Interviewer: The target is a DUF6876 domain-containing protein from Cyanophyceae: MKTPQEIASELNQFYGSATLYKHWLGLKYTEGIQYLAQEANCYWLLDAIASHQTKNLLLNPKLREFQIWHLRVQENSGILICEWDTNQEVLRQEIKYTDFPLSHIKLYLVEKVLMLPNEY

The starting nanobody, numbered sequentially along its chain, is: QVQLVESGGGMVQPGGSLRLSCAASGFTVSKHPVSWVRRAPGKGPEWVSTIFASGNFKDYADSVKGRFTISRDNAKNTLYLQMNSLKPEDTALYYCAKVELREDGMKKYWGQGTQVTVSS

Structure prediction before any mutation:
Amino acid sequence: MKTPQEIASELNQFYGSATLYKHWLGLKYTEGIQYLAQEANCYWLLDAIASHQTKNLLLNPKLREFQIWHLRVQENSGILICEWDTNQEVLRQEIKYTDFPLSHIKLYLVEKVLMLPNEY
Amino acid sequence: QVQLVESGGGMVQPGGSLRLSCAASGFTVSKHPVSWVRRAPGKGPEWVSTIFASGNFKDYADSVKGRFTISRDNAKNTLYLQMNSLKPEDTALYYCAKVELREDGMKKYWGQGTQVTVSS
């Protein structure tokens, strides 16, 4: 079983994606996100992000082009936050329980493709 | 069609500063996210920083946060990386990169890179 440090280190090795995977709610995601979802057992995170892609959220044209997603975890609970720019939070979702192994992860959603920042 | 040309590299002592430039053609830097990526000897690519279309959102790898600043000059269609407090581990070939999202994957465009060497 990989440690949080091993997972974090391996996430830094993704620098693009030759293949895009499809989420059932219409998002695509990269090889780095596929790795994250498998190794951190966090397909629920992809589900959560996809479920927020609603007509109301996407009235903002900046959010149609680019979203920043943060998951912050403390004591087995977390906060999922979407920003359209630095410190410009547009929504948050409390996660009452999670065993996500990292205290923080940042993801980009670019034109409906979910990816790690280093894959961009 | 898309071209990226990096410049401004060189040799500096630890603690020194350099400013890298990336001249872009075939696309407009103010309308697309553009990144800096580096490759240290014997290692794979490492993401450094991204500036997004608005110009207000800038993101950095933890290893350079607080020391490096990404910026752009829209009139010159040019991206910059100001590197301060340089360390030997910053020694690398630095590229700017642009991602094109395609239906089945991602295509990255890079220049030839500019060498930064930090040593006594």

Designer: All structures and binding changes here come from a model's predictions for each mutant, not from measurement.

Interviewer: What does F57→V + K108→Y do to the binder?

Designer: F57 rests against target F66, I68, D85 and T86, while K108 hydrogen-bonds to the target backbone at Y15 and Y120. The pair is predicted to be very harmful. No reliable pose emerges, perhaps because valine covers less surface and tyrosine cannot reproduce lysine's bonds.

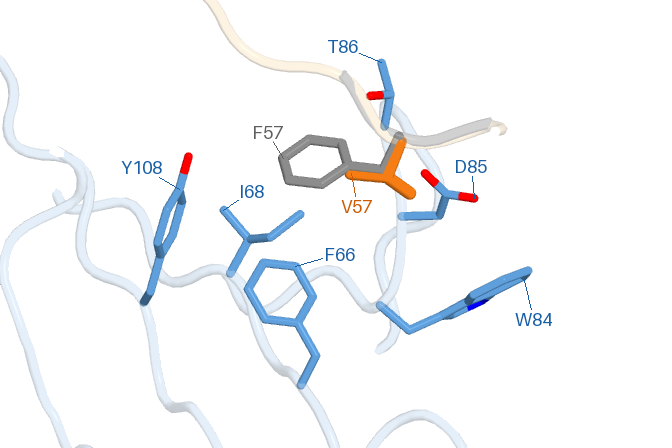
F57→V is overlaid on the earlier pose near target F66, I68 and D85, with the old side chain gray, the new orange and target residues blue. Here and below, any dashes link polar atoms that lie close in one sampled model; a bond that most other predictions lack is treated as absent in the text.

Interviewer: How about T50→Y + E103→Q?

Designer: T50 touches target Y120, and E103's backbone bonds to target K28. This mutant is predicted to be harmful. Its placement is uncertain; tyrosine may crowd the interface, but neither substitution is isolated.

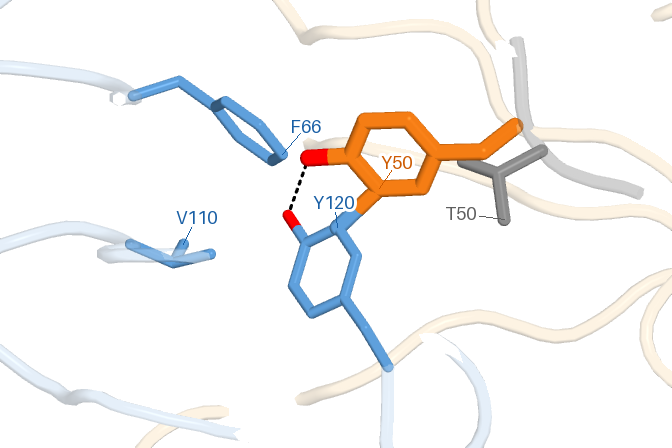
T50→Y is shown with target F66, V110 and Y120.

Interviewer: And S35→V + L101→I + K108→I?

Designer: S35 grazes target Y120, L101 meets target V110 and E111, and K108 bonds to the target backbone. The predicted effect is very harmful, with no dependable pose. Isoleucine cannot make lysine's side-chain hydrogen bonds, which may contribute.

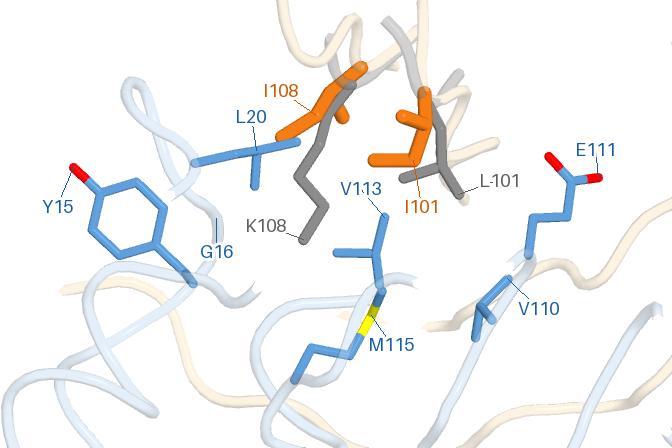
L101→I + K108→I is overlaid on the earlier pose near target Y15, V110 and E111.

Interviewer: What happens with P33→L + F52→N?

Designer: P33 in CDR1 contacts target Y120, and F52 in CDR2 contacts target F66 and Y108. Together the substitutions are predicted to be helpful, and this mutant becomes the baseline. L33 reaches both target F66 and Y120, and its backbone bonds to the latter. N52 keeps the F66 contact. Leucine plausibly suits these aromatic rings while supplying the backbone NH that proline lacks, though the credit belongs to the pair.

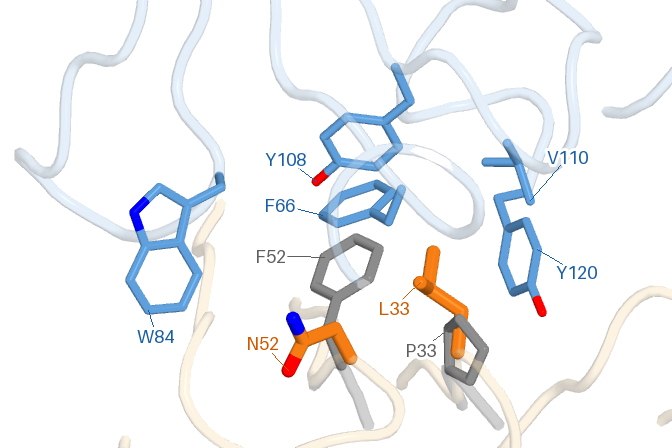
P33→L + F52→N is shown with target F66, Y108 and Y120.

Interviewer: From there, what about T50→F + F57→D + K108→N?

Designer: T50 brushes target Y108, F57 covers target F66, I68, D85 and Y108, and K108 still bonds to the target backbone. The combination is predicted to be very harmful. No trustworthy pose results, but aspartate would replace a hydrophobic ring with negative charge beside target D85, a likely mismatch.

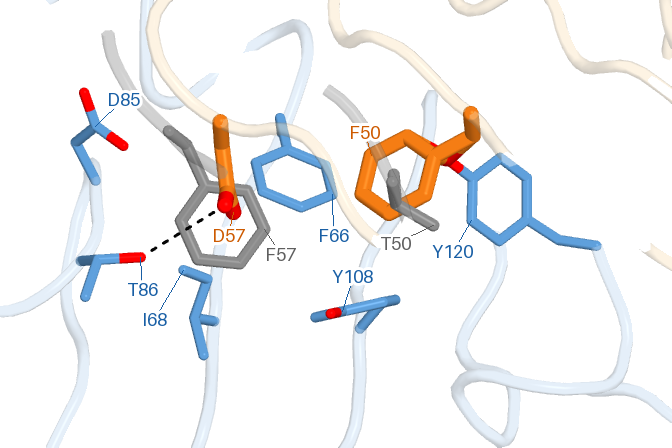
T50→F + F57→D is shown with target F66, D85 and Y108.

Interviewer: How does N52→D + L101→V fare?

Designer: N52 touches target F66, and L101 lies against target V110 and V113. This is predicted to be strongly harmful. D52 keeps its contact, but V101 only skims the target. Valine may be too short, and charge may be unwelcome beside the target's phenylalanine.

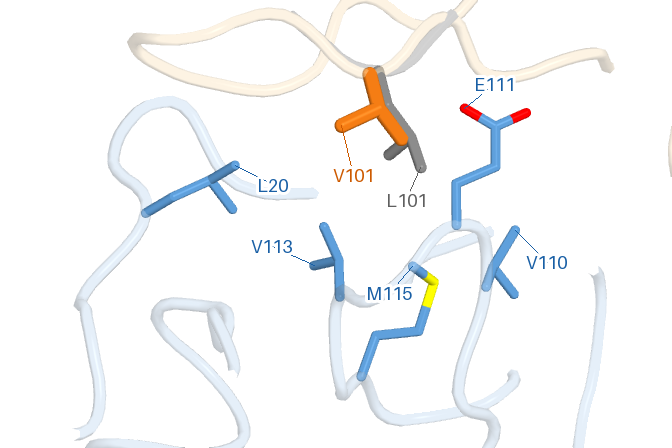
L101→V is shown with target V110, E111 and V113.

Interviewer: And S35→Y + N56→L?

Designer: S35 lightly touches target Y120, while N56 meets target W84 and D85. The mutant is predicted to be very harmful and cannot be placed reliably. Tyrosine may not fit serine's space, and leucine removes a polar group near the target's aspartate.

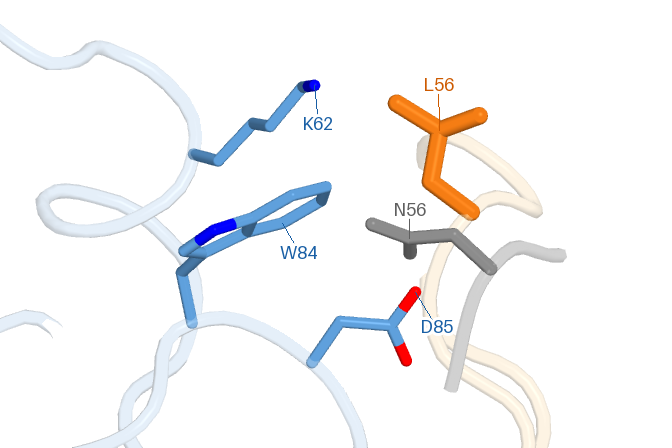
N56→L is shown with target K62, W84 and D85.

Interviewer: What about V99→I + E103→G, in CDR3?

Designer: V99 contacts target Y120, and E103's backbone bonds to target K28. The pair is predicted to be helpful and joins the baseline. Both interactions persist, binder S35 now settles against target Y120, and binder N52 and S54 bond to target D85, although binder M106 loses its backbone bond to target S17. Isoleucine may fill space better, or glycine may let the loop relax.

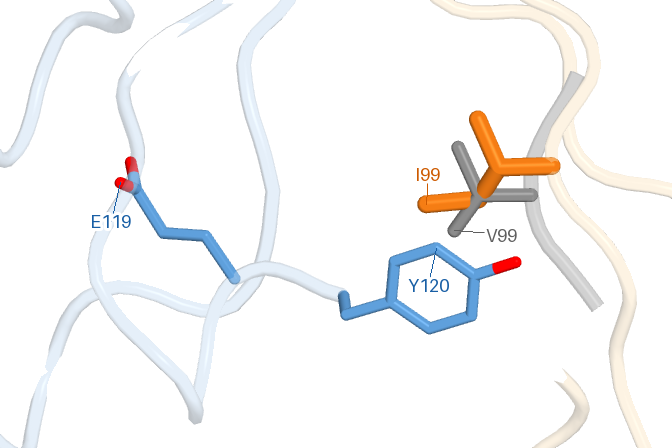
V99→I is shown with target E119 and Y120.

Interviewer: What does I99→V + L101→Y do?

Designer: I99 sits against target Y120, and L101 against target V110, E111 and V113. The predicted result is very harmful. Those contacts remain, and Y101 adds target M115 while binder M106 loses it. The ring might displace its neighbor, but the contacts do not clearly explain so large a drop.

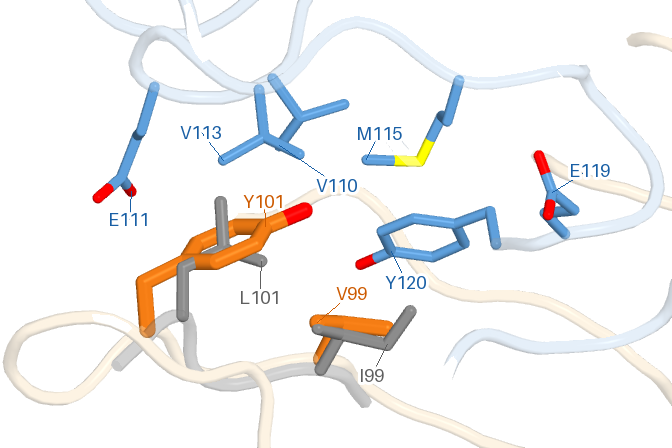
I99→V + L101→Y is shown with target V110, M115 and Y120.

Interviewer: And L33→Y + N56→D + I99→V?

Designer: L33 spans target F66 and Y120, N56's backbone bonds to target T86, and I99 touches target Y120. This set is predicted to be very harmful, leaving no credible pose. Tyrosine could be too bulky, and aspartate could repel target D85.

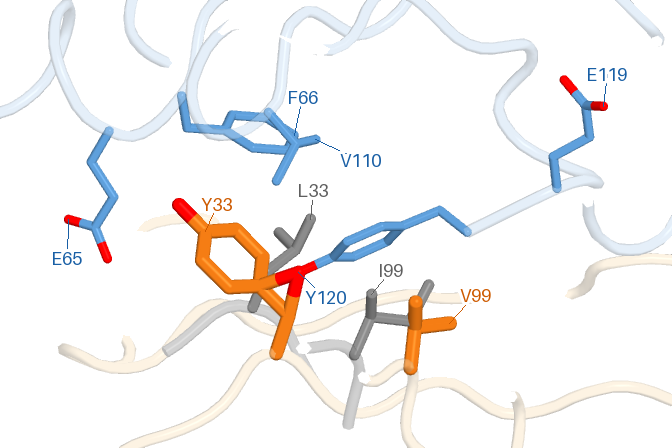
L33→Y + I99→V is shown with target F66, V110 and Y120.

Interviewer: How about N56→H + G105→Y + M106→L?

Designer: N56 has that bond to target T86, G105 skims target A18 and L20, and M106 contacts target S17, L20 and M115. The mutant is predicted to be helpful, so all three substitutions enter the baseline. H56 keeps the bond, Y105 only grazes target L20, and L106 lies against target L20 and V113. Binder D104 gains a salt bridge to target K28, and I99 a backbone bond to target Y120, while L101 loses target V110 and E111. Leucine seems suited to this aliphatic patch, but the benefit may come from the whole loop resettling.

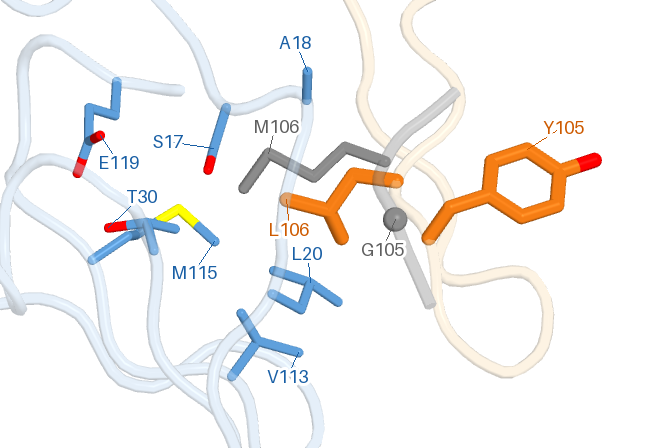
G105→Y + M106→L is shown with target L20, V113 and M115.

Interviewer: What follows from I99→V + Y105→R?

Designer: I99 touches and bonds to target Y120, while Y105 hardly reaches target L20. The pair is predicted to be harmless, with no real gain, so the baseline stays. Both new residues keep those contacts. Valine seems tolerable here, suggesting that its partner substitutions drove the earlier losses, albeit on a different baseline.

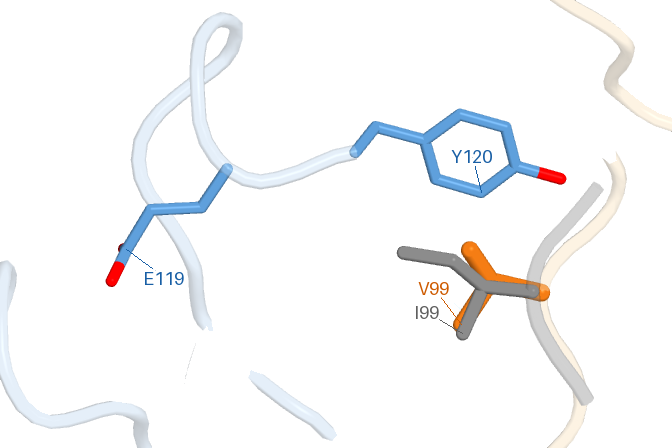
I99→V is shown with target E119 and Y120.

Interviewer: And V34→M + A53→R + F57→R?

Designer: V34 brushes target Y120, A53 has no lasting contact, and F57 covers target F66, I68 and Y108. The combination is predicted to be very harmful. R53 forms salt bridges with target E65 and E111, and R57 with target E83, but binder N52 loses target F66 and D85. The new charge pairs apparently cannot repay that disruption.

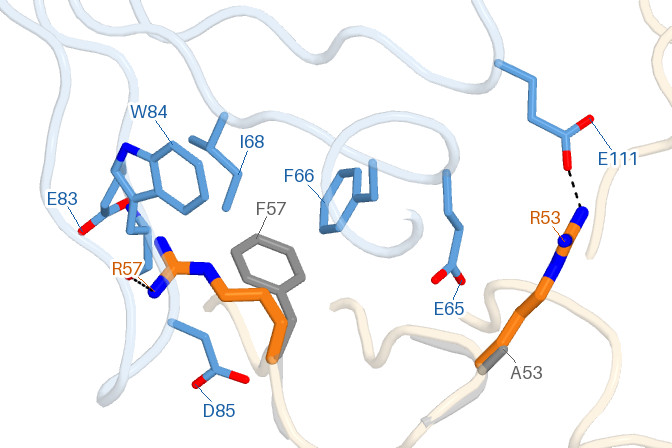
A53→R + F57→R is shown near target E65, F66 and E83, with the old binder overlaid on the new pose.

Interviewer: What about L33→M + K107→R?

Designer: L33 contacts target F66, Y108 and Y120, whereas K107 has no consistent partner. This is predicted to be harmful. M33 keeps those contacts and R107 stays unengaged, but binder I99 loses its bond to target Y120. Leucine's branched shape may seat that ring better, though the evidence is thin.

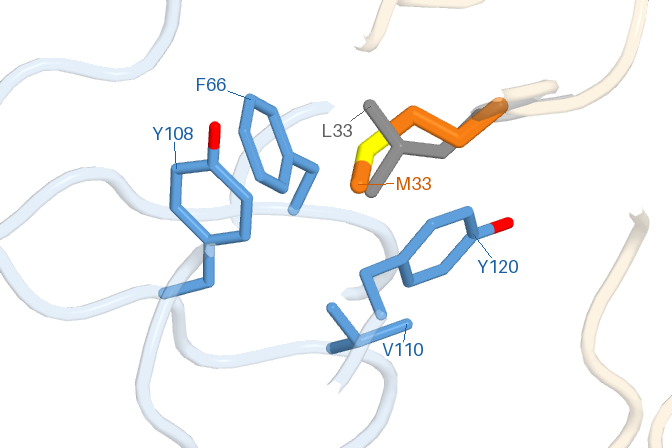
L33→M is shown with target F66, Y108 and Y120.

Interviewer: What if A53→R + F57→R comes without the substitution at 34?

Designer: Again A53 is free, and F57 lies on target F66, I68 and Y108. The pair is predicted to be very harmful, so the damage does not require V34→M. The pose shifts, and although R53 makes the same salt bridges, R57 misses target I68 and Y108, and binder S35 loses target Y120. Hydrophobic fit seems to matter more here than added charge pairing.

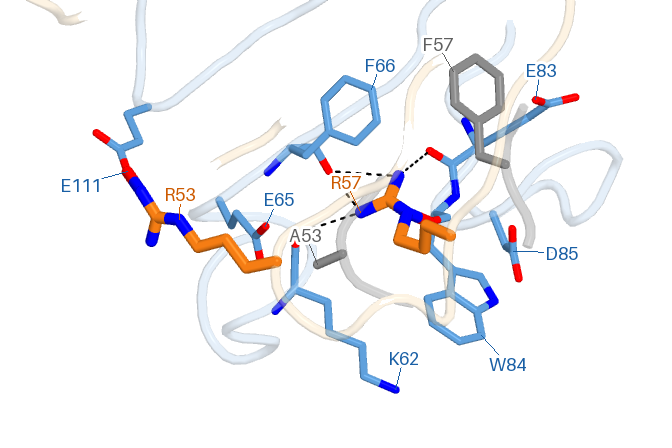
A53→R + F57→R is shown with target E65, F66, D85 and E111.

Interviewer: How does S35→Y + I99→F + D104→Q fare?

Designer: S35 and I99 both touch target Y120, and D104 pairs with target K28. The predicted effect is severely harmful, and the pose is unresolved. The added rings may crowd target Y120, and neutral glutamine cannot keep the salt bridge.

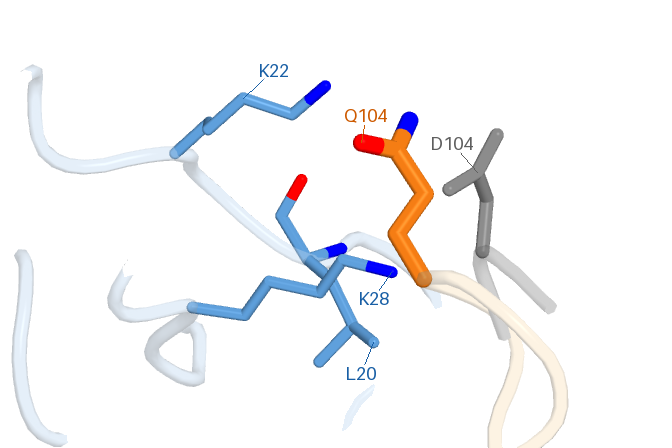
D104→Q is overlaid on the earlier pose near target L20, K22 and K28.

Interviewer: And H56→D + L101→I?

Designer: H56's backbone bonds to target T86, and L101 contacts target V113. This mutant is predicted to be very harmful. D56 forms a salt bridge with target K62, and I101 touches target V110 and V113, yet binder L33, S35 and N52 lose target Y108, Y120 and F66, respectively. Either substitution might pull the binder off its aromatic contacts.

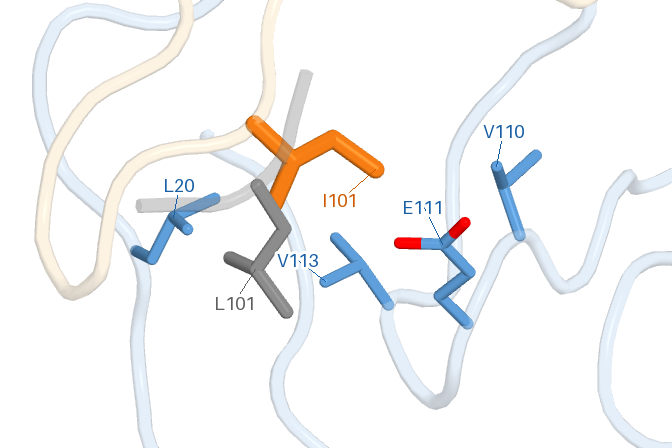
L101→I is shown with target L20, V110 and V113.

Interviewer: What about N52→F + D104→V?

Designer: N52 touches target F66 and bonds to target D85, while D104 pairs with target K28. Replacing them is predicted to be very harmful. No convincing pose appears, plausibly because neither hydrophobic side chain can make those polar interactions.

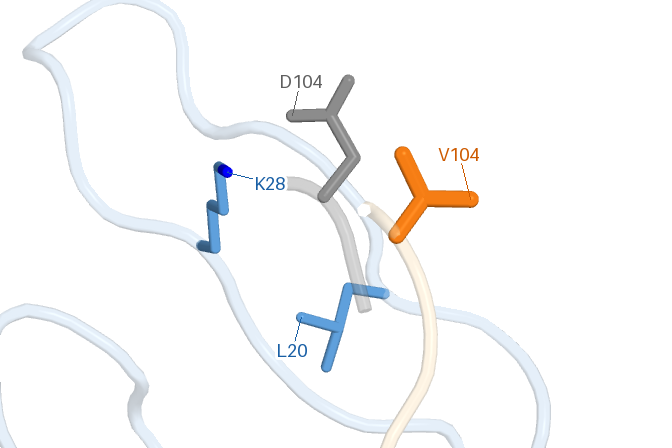
D104→V is shown with target L20 and K28.

Interviewer: Which design comes out best overall?

Designer: The one carrying P33→L + F52→N + N56→H + V99→I + E103→G + G105→Y + M106→L, which has a confidently modelled interface and is predicted to bind far better than the start: QVQLVESGGGMVQPGGSLRLSCAASGFTVSKHLVSWVRRAPGKGPEWVSTINASGHFKDYADSVKGRFTISRDNAKNTLYLQMNSLKPEDTALYYCAKIELRGDYLKKYWGQGTQVTVSS

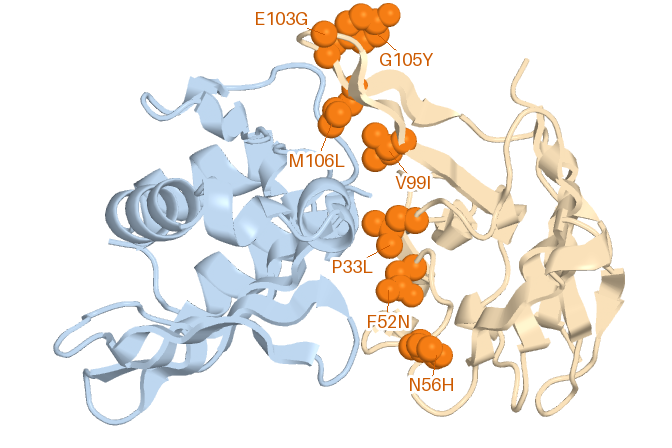
The final complex shows the target in pale blue and the binder in pale orange, with side chains that differ from the start as orange spheres.

Interviewer: So what does this target want from a binder?

Designer: The predictions favor closely fitted cover for its aromatic residues. That means leucine at binder position 33 across target F66, Y108 and Y120, phenylalanine at 57 on target F66, I68 and Y108, and a small serine at 35 with isoleucine or valine at 99 beside target Y120. Leucines at binder 101 and 106 cover the target's V113 and L20 patch. Framework P45 meets target Y15, and W47 meets target P117 and N118, though neither is varied.

Polar links complete the modelled interface: binder N52 and S54 to target D85, D59 to target K106 and Y108, D104 to target K28, and K108 to the target backbone. Binder positions 56 and 103 bond through their backbones, so their side-chain needs are less clear.

The predictions disfavor mutants with aromatic rings at binder 33, 35, 50 or 99, aspartate at 52 or 56, or replacements for F57, L101, D104 or K108, although these substitutions always come in combination, leaving individual blame uncertain. They also disfavor new salt bridges gained at the expense of the fit around the target's aromatic rings.